The target is a DUF3806 domain-containing protein from an unclassified Candidatus Riflebacteria bacterium, and the sequence used here may be a single domain of it.

Target sequence: MQTQIHQFNNADRQWLAQGLSIGREICTRYLSEKVIDAEALDRVFALWAASPAGARKFSANDVAHGLGCLFGELLQKQFRFSWCRIEDRFGNEPALLDEATGSIVMPANAVYKRIEPELQQQPFFTPMWQMITAHLEKNTNKPED

Its binding site combines an exposed strand edge with neighbouring helices and loops. The starting design is a 63-residue minibinder whose first strand pairs with that edge.

Starting binder sequence: PNFRVRFIDLKIIVELPRGYAILDVEKDEVYYTDLDLNPVPDNLPGDFPDAYRVAMDIVERMQ

A model of the two together, with the target as the first chain:
Amino acid sequence: MQTQIHQFNNADRQWLAQGLSIGREICTRYLSEKVIDAEALDRVFALWAASPAGARKFSANDVAHGLGCLFGELLQKQFRFSWCRIEDRFGNEPALLDEATGSIVMPANAVYKRIEPELQQQPFFTPMWQMITAHLEKNTNKPED
Amino acid sequence: PNFRVRFIDLKIIVELPRGYAILDVEKDEVYYTDLDLNPVPDNLPGDFPDAYRVAMDIVERMQ
């Protein structure tokens, strides 16, 4: 099955705007600091996951949506990723594409995989950030300017 | 060769013409699948050494 890359339509843009809004609300609920980086997202996720299920204000879907969108925003600020919708073997969902390398990141999908109880206790935004930056920085380190 | 690299969860997925080379960073394992994500034997000919090298270079640069 070939990868199909679609531009964001109106629903996708609304999904992103809502996700960024939800993500900021989640961070405000669990953190007091204003700087949001991969380590902060790991702390937010861990604090949400440690909350009793009846005391959680945000659903698992809210967390995947919000934190995934914030992680994507971090990638856009640091690198030349563009949001798109990608349809292939791995799903049909919003993703980030770096056109220079063809690299793809699926941040909401990553959080969905971590919602299961046995996986919630391990940080993942930080190592995921490290993998992506290691890959992209290699591809930008040319000898000439 | 220009292999597309995908990052899902803590996996580095290198797209090959006939499948995927997947490095699971949490388990420190690499494995291969066909295009339907079914596991296949390790010794894929052709592009595997290059795809494996792409994935391992990323891991080495993280450290």

The target's strand edge includes I104 and M106. Its helices contribute K113, R114, M131 and H135, while D88, R89 and F90 form another patch. None of these binders has been made or assayed, so every structure and binding effect is a prediction. Each round is compared with the parent sequence, the best design up to that point, and substitutions are always in the binder.

The first round changes L to V at position 35, a loop residue whose backbone hydrogen-bonds to the target's R89. Predicted stability is essentially unchanged, and the parent is kept. Valine preserves the bond, as expected of a backbone contact, although the binder's R6 loses its hydrogen bond to the target's T3.

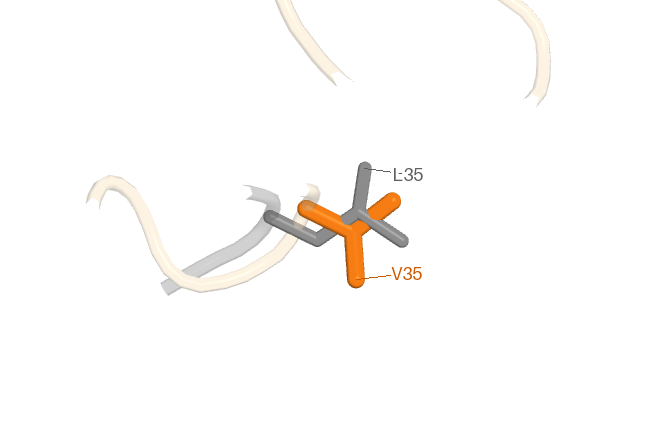
L to V at position 35, with the old side chain gray and the new one orange; target residues, blue in these close-ups, are too distant to appear here. The close-ups each come from a single predicted structure, whose polar contacts are dashed; the text follows the consensus of the predictions, so the two can differ.

Round 2 combines R to A at position 4, D to W at position 9, L to A at position 10 and M to L at position 62. On the target, the arginine touches G102 and I104, the aspartate pairs with R114, the leucine lies against R114, F124, P127 and M128, and the methionine meets Q130 and M131. The set is predicted to destabilize the complex severely, and no reliable binding arrangement emerges. Removing charge and nonpolar surface together may be responsible, but the effects cannot be separated.

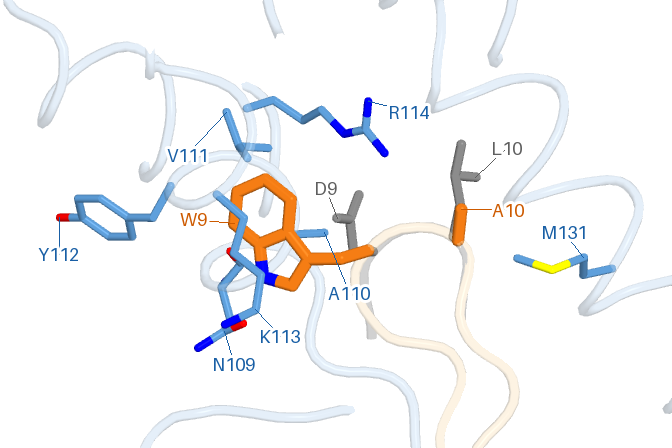
D to W at position 9 and L to A at position 10, overlaid on the parent's pose near target K113, R114 and M131.

Round 3 introduces D to Y at position 9, beside the target's K113 and R114, and I to T at position 58, where the binder's helix rests on target M131 and H135. A large destabilization is predicted, again without a dependable pose. Tyrosine cannot form the salt bridge and threonine is smaller and more polar than isoleucine, so either could contribute.

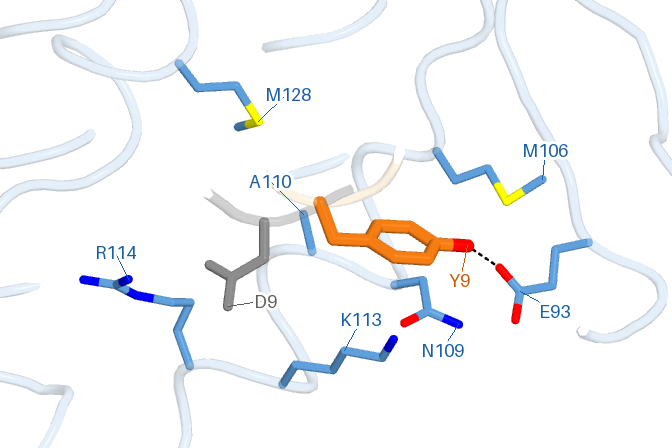
D to Y at position 9, with target A110, K113 and R114.

In round 4, the substitution is I to V at position 8, a first-strand residue touching the target's F90, M106 and K113. The complex is predicted to be about as stable as before, and the parent stays. Valine retains M106 and K113 but falls short of F90, suggesting that this particular nonpolar contact is dispensable.

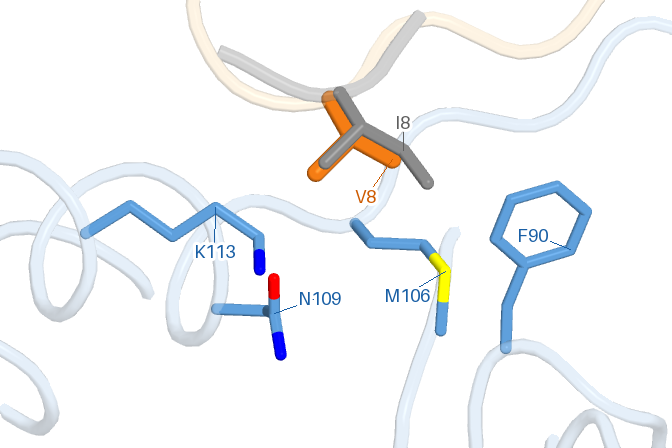
I to V at position 8, with target F90, M106 and K113.

Round 5 changes V to F at position 5, which pairs through its backbone with the target's I104 and touches H135. This is predicted to destabilize the complex. Phenylalanine keeps those contacts and adds a backbone bond to target G102, but the binder's R4 loses its hold on G102 and I104, and its F7 loses a backbone bond to M106. The larger side chain probably disturbs the strand pairing.

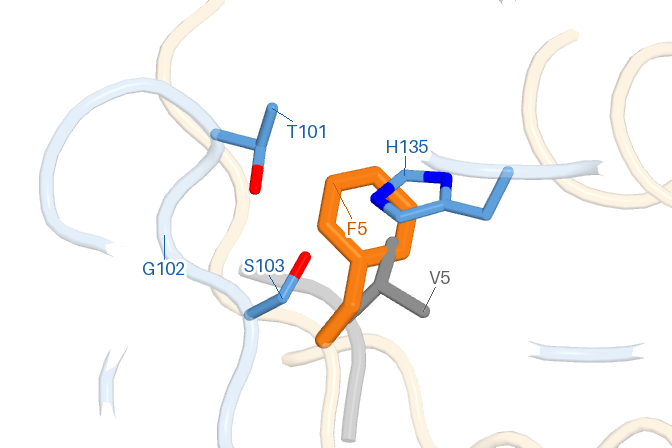
V to F at position 5, with target G102, S103 and H135.

Round 6 pairs L to F at position 10, in the loop against target R114, F124, P127 and M128, with D to R at position 36, which forms a salt bridge with target R89. The pair is predicted to destabilize the complex. Phenylalanine keeps the same partners, whereas arginine finds none, and the binder's V25 leaves target M131. Reversing the charge beside R89 is a plausible cause, though it is not tested alone.

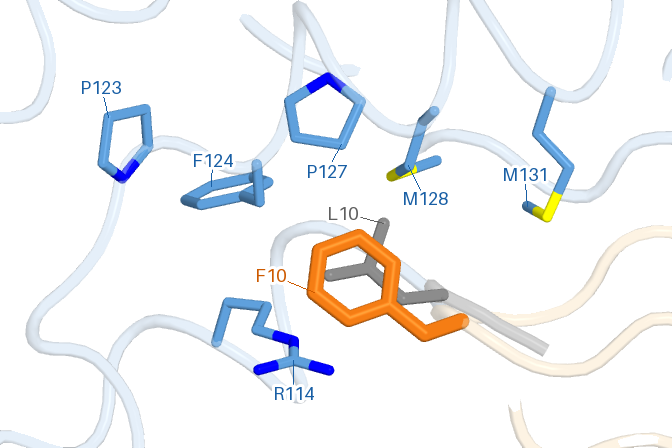
L to F at position 10, with target R114, F124, P127 and M128.

Round 7 makes one substitution, E to D at position 15, where the binder's second strand holds a negative charge near the target's D88. It is predicted to stabilize the complex, and this variant becomes the parent sequence. Aspartate makes no persistent target contact, so the benefit probably comes from withdrawing a repelling charge on a shorter side chain.

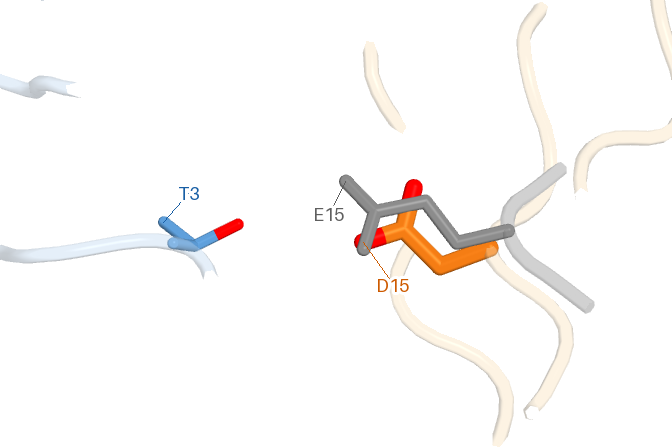
E to D at position 15, with target T3.

In round 8, D to N at position 28 alters a fourth-strand residue with no lasting target contact. The predicted effect is negligible, and the parent is retained. Asparagine also makes no lasting contact, so this charge seems to matter little.

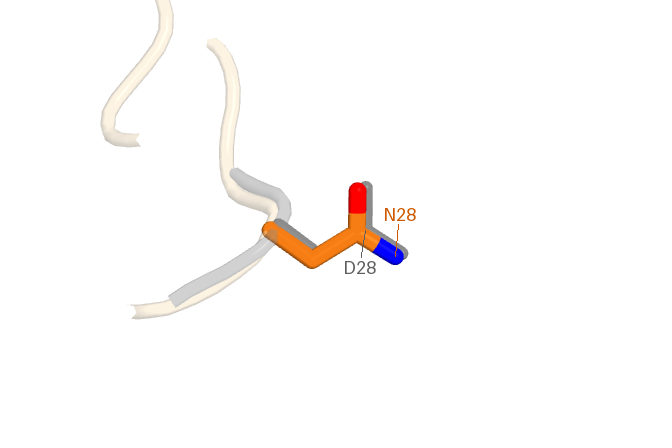
D to N at position 28, with no target residue near enough to draw.

Round 9 tests F to L at position 7. This residue makes backbone bonds to the target's I104 and M106 while its ring sits among V105, M131, I132 and H135. Leucine is predicted to destabilize the complex greatly, leaving no credible pose. It is nonpolar too, but probably too small to fill the space between the target's strand and helix.

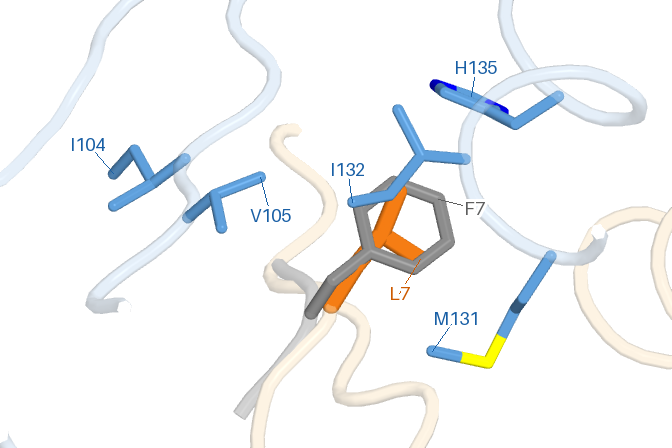
F to L at position 7, with target V105, M131, I132 and H135.

Round 10 combines V to L at position 5, D to G at position 9, E to L at position 26 and M to R at position 62. The valine pairs with target I104, both acids form salt bridges with R114, and the methionine touches Q130 and M131. The prediction is a severe destabilization, with no trustworthy placement of the binder. Depriving R114 of its acidic partners is one of several possible causes.

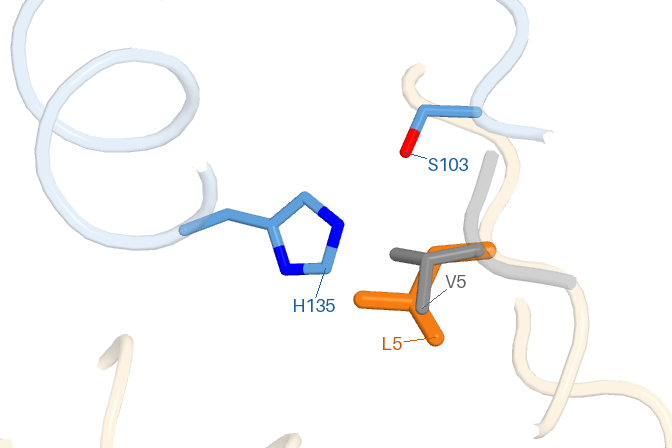
V to L at position 5, with target S103 and H135.

Round 11 brings L to N at position 10, K to L at position 11, L to K at position 35 and M to R at position 62. On the target, position 10 touches R114, P127 and M128, position 11 nothing consistently, position 35 R89, and position 62 Q130 and M131. Together they are predicted to destabilize the complex markedly. Position 35 keeps its backbone bond and position 11 stays free, but asparagine loses the leucine's contacts and arginine retains only M131. Placing polar groups against largely nonpolar surfaces may explain the loss.

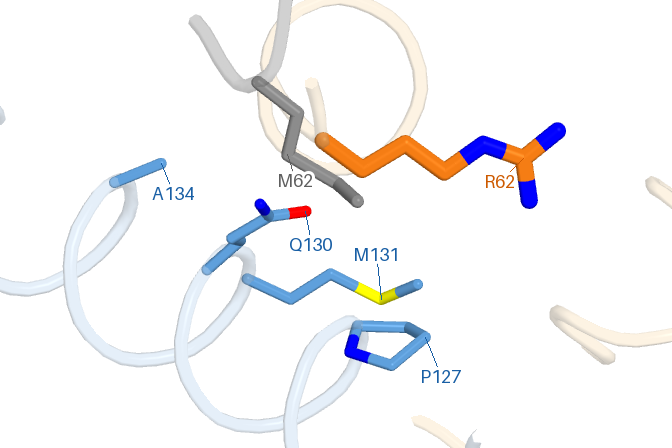
M to R at position 62, with target P127, Q130, M131 and A134.

Round 12 comprises D to E at position 9, L to Y at position 10, I to M at position 13 and L to Q at position 37. The first two sit by the target's R114, and the latter two rest on its F90. A large loss of stability is predicted. Glutamate keeps the salt bridge and tyrosine hydrogen-bonds to the backbone of target P123, but tyrosine gives up M128, and positions 13 and 37 both leave F90. With the binder's R4 and V5 also losing contacts, the gains apparently cannot offset the lost packing.

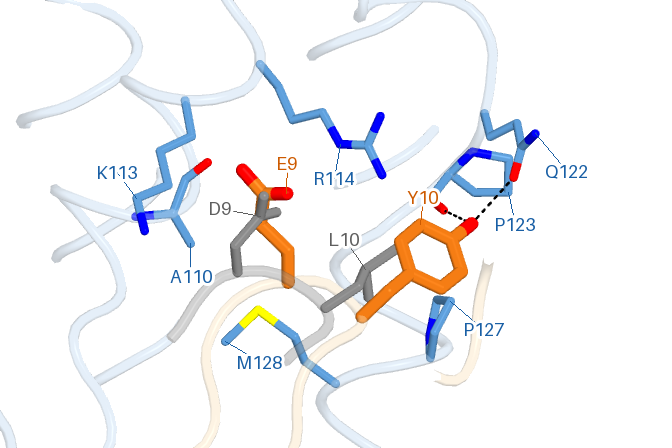
L to Y at position 10 and D to E at position 9, with target K113, R114, P123 and P127.

Round 13 alters the binder's helix with I to T at position 58, which touches target M131 and H135, and R to K at position 61, which touches A134. These are predicted to destabilize the complex strongly. Threonine keeps only H135, and lysine moves to target K138. Reduced cover of M131 would fit round 3 as well, although neither round isolates the threonine.

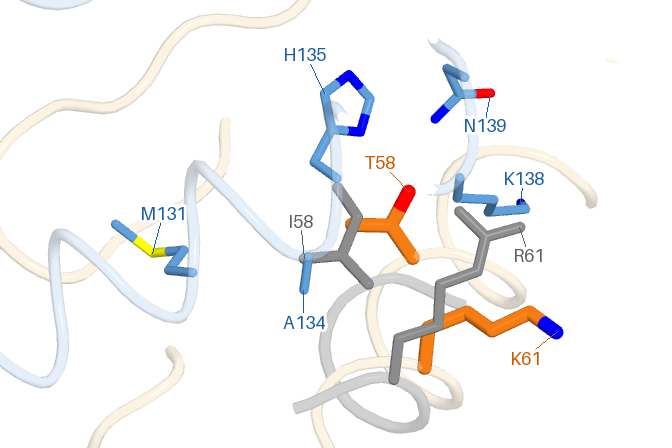
R to K at position 61 and I to T at position 58, with target M131, A134, H135 and K138.

Round 14 joins R to K at position 6 with L to P at position 44, G to D at position 46 and D to E at position 50. Only the arginine engages the target, through a hydrogen bond to T3, a salt bridge with D88 and packing against F90 and I104. The set is predicted to stabilize the complex and is carried forward as the parent. Lysine keeps these contacts, while the binder's D9 gains target A110 and its D15 bonds to T3. The other substitutions remain out of contact, and which one helps is unresolved.

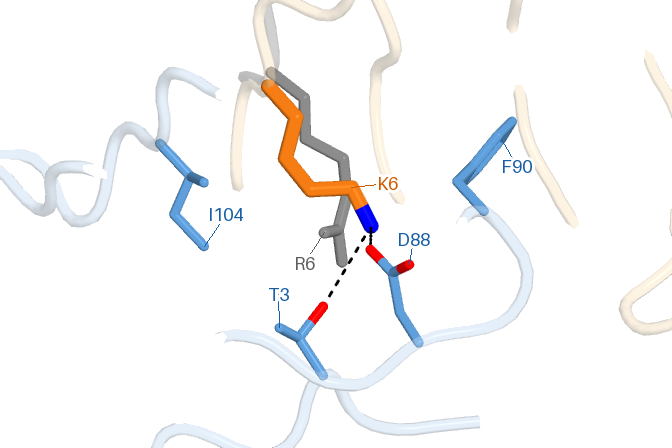
R to K at position 6, with target T3, D88, F90 and I104.

Round 15 changes K to E at position 6, replacing the lysine that pairs with target D88 and touches T3, F90 and I104. The reversal is predicted to destabilize the complex sharply. Glutamate keeps only the I104 contact and sets a negative charge beside D88. Since arginine and lysine both suit this position, positive charge appears to be the requirement.

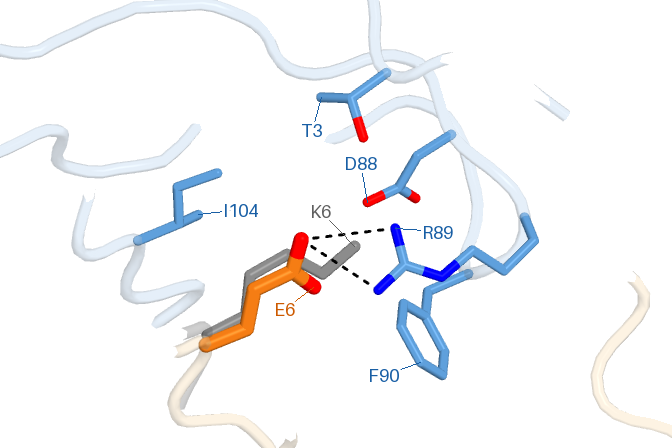
K to E at position 6, with target T3, D88, F90 and I104.

Round 16 combines I to K at position 8, which lies against target F90 and M106, with A to L at position 21, a third-strand residue without a stable target contact. The pair is predicted to stabilize the complex and becomes the new parent. Lysine keeps both contacts, reaches target N109, hydrogen-bonds to the backbone of F90 and forms a salt bridge with E93. Its long chain and charged tip offer a likely explanation, although the leucine, still out of contact, could help within the binder.

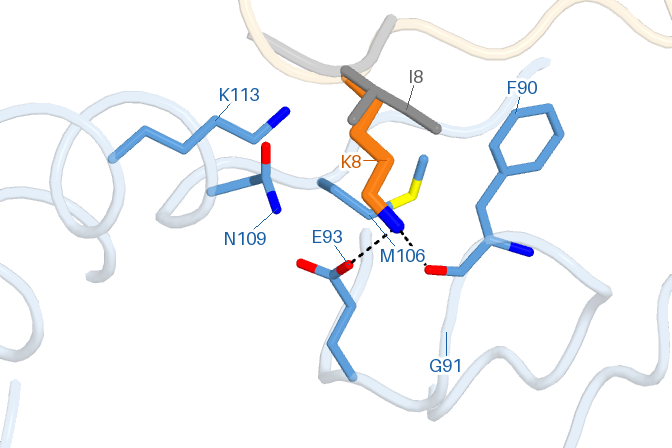
I to K at position 8, with target F90, E93, M106 and N109.

Round 17 applies F to L at position 7 to this parent, whose ring still sits among target V105, M131, I132 and H135. Once more, a large destabilization is predicted. Leucine here preserves the strand pairing but no longer reaches H135, and the binder loses the D9 salt bridge to target R114 and the R61 bond to A134. An underfilled pocket may thus loosen contacts elsewhere.

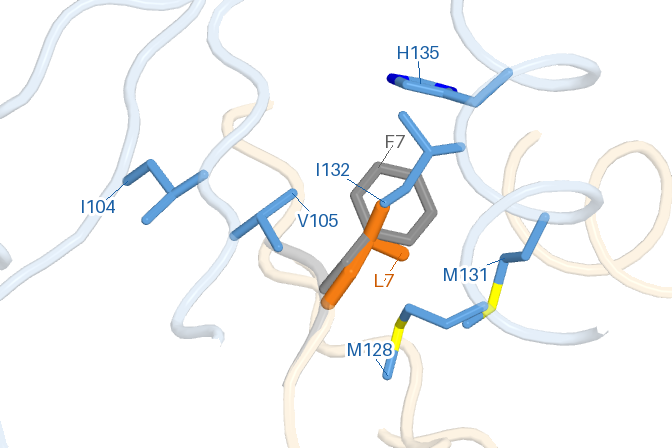
F to L at position 7, with target V105, M131, I132 and H135.

Round 18 makes K to W at position 11, which only grazes target M131, and M to N at position 62, which rests on Q130 and M131. The variant is predicted to destabilize the complex severely and has no well-defined pose. Either the bulky tryptophan or the short, polar asparagine could be responsible.

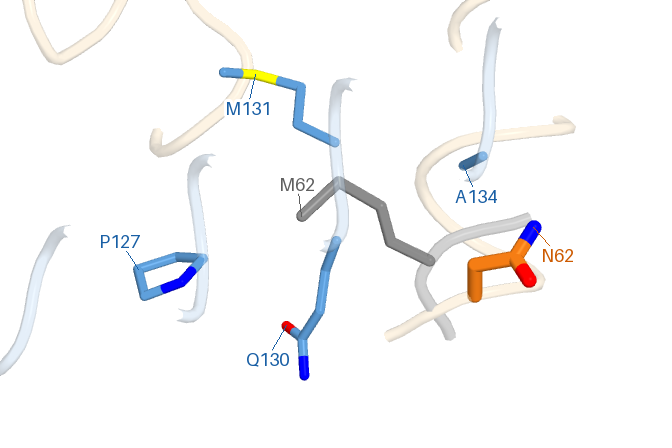
M to N at position 62, overlaid on the parent's pose near target Q130 and M131.

Round 19 pairs I to H at position 22, against target F90, with M to I at position 62, against Q130 and M131. This is predicted to destabilize the complex greatly. Both new residues keep their partners, and elsewhere the binder loses contacts with target G102 and K113 while gaining others with E137 and K138. The contacts do not clearly explain so large an effect.

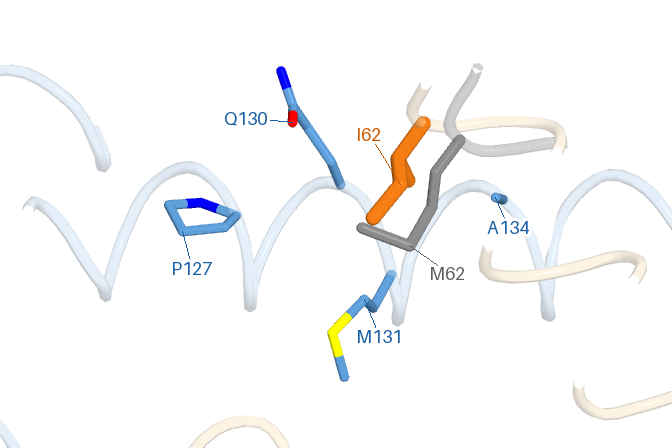
M to I at position 62, with target P127, Q130, M131 and A134.

The best design is the one from round 16, which also carries the substitutions of rounds 7 and 14. Its modelled interface is well defined, and it is predicted to form a far more stable complex than the starting design.

Final binder sequence: PNFRVKFKDLKIIVDLPRGYLILDVEKDEVYYTDLDLNPVPDNPPDDFPEAYRVAMDIVERMQ

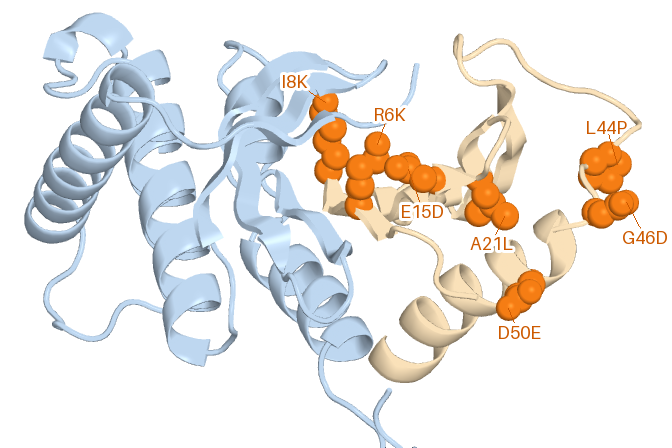
The final complex, with the target pale blue, the binder pale orange and side chains that differ from the start as orange spheres.

For this target, the predictions favor a binder strand paired with I104 and M106, with valine at position 5 and phenylalanine at position 7 filling the pocket beside M131 and H135. Extra bulk at position 5 and a smaller side chain at position 7 are best avoided. They also favor a positive charge at position 6 facing target D88, the shorter aspartate at position 15, and probably lysine at position 8 reaching target E93.

On weaker evidence from combined substitutions, the predictions favor acids at positions 9 and 26 for target R114 and at position 36 for R89. They likewise support nonpolar residues at positions 13, 22 and 37 around target F90, leucine at position 10 against P127 and M128, and isoleucine at position 58 and methionine at position 62 over M131. Like charges near D88 or R89, and polar replacements on these nonpolar patches, accompany predicted losses of stability.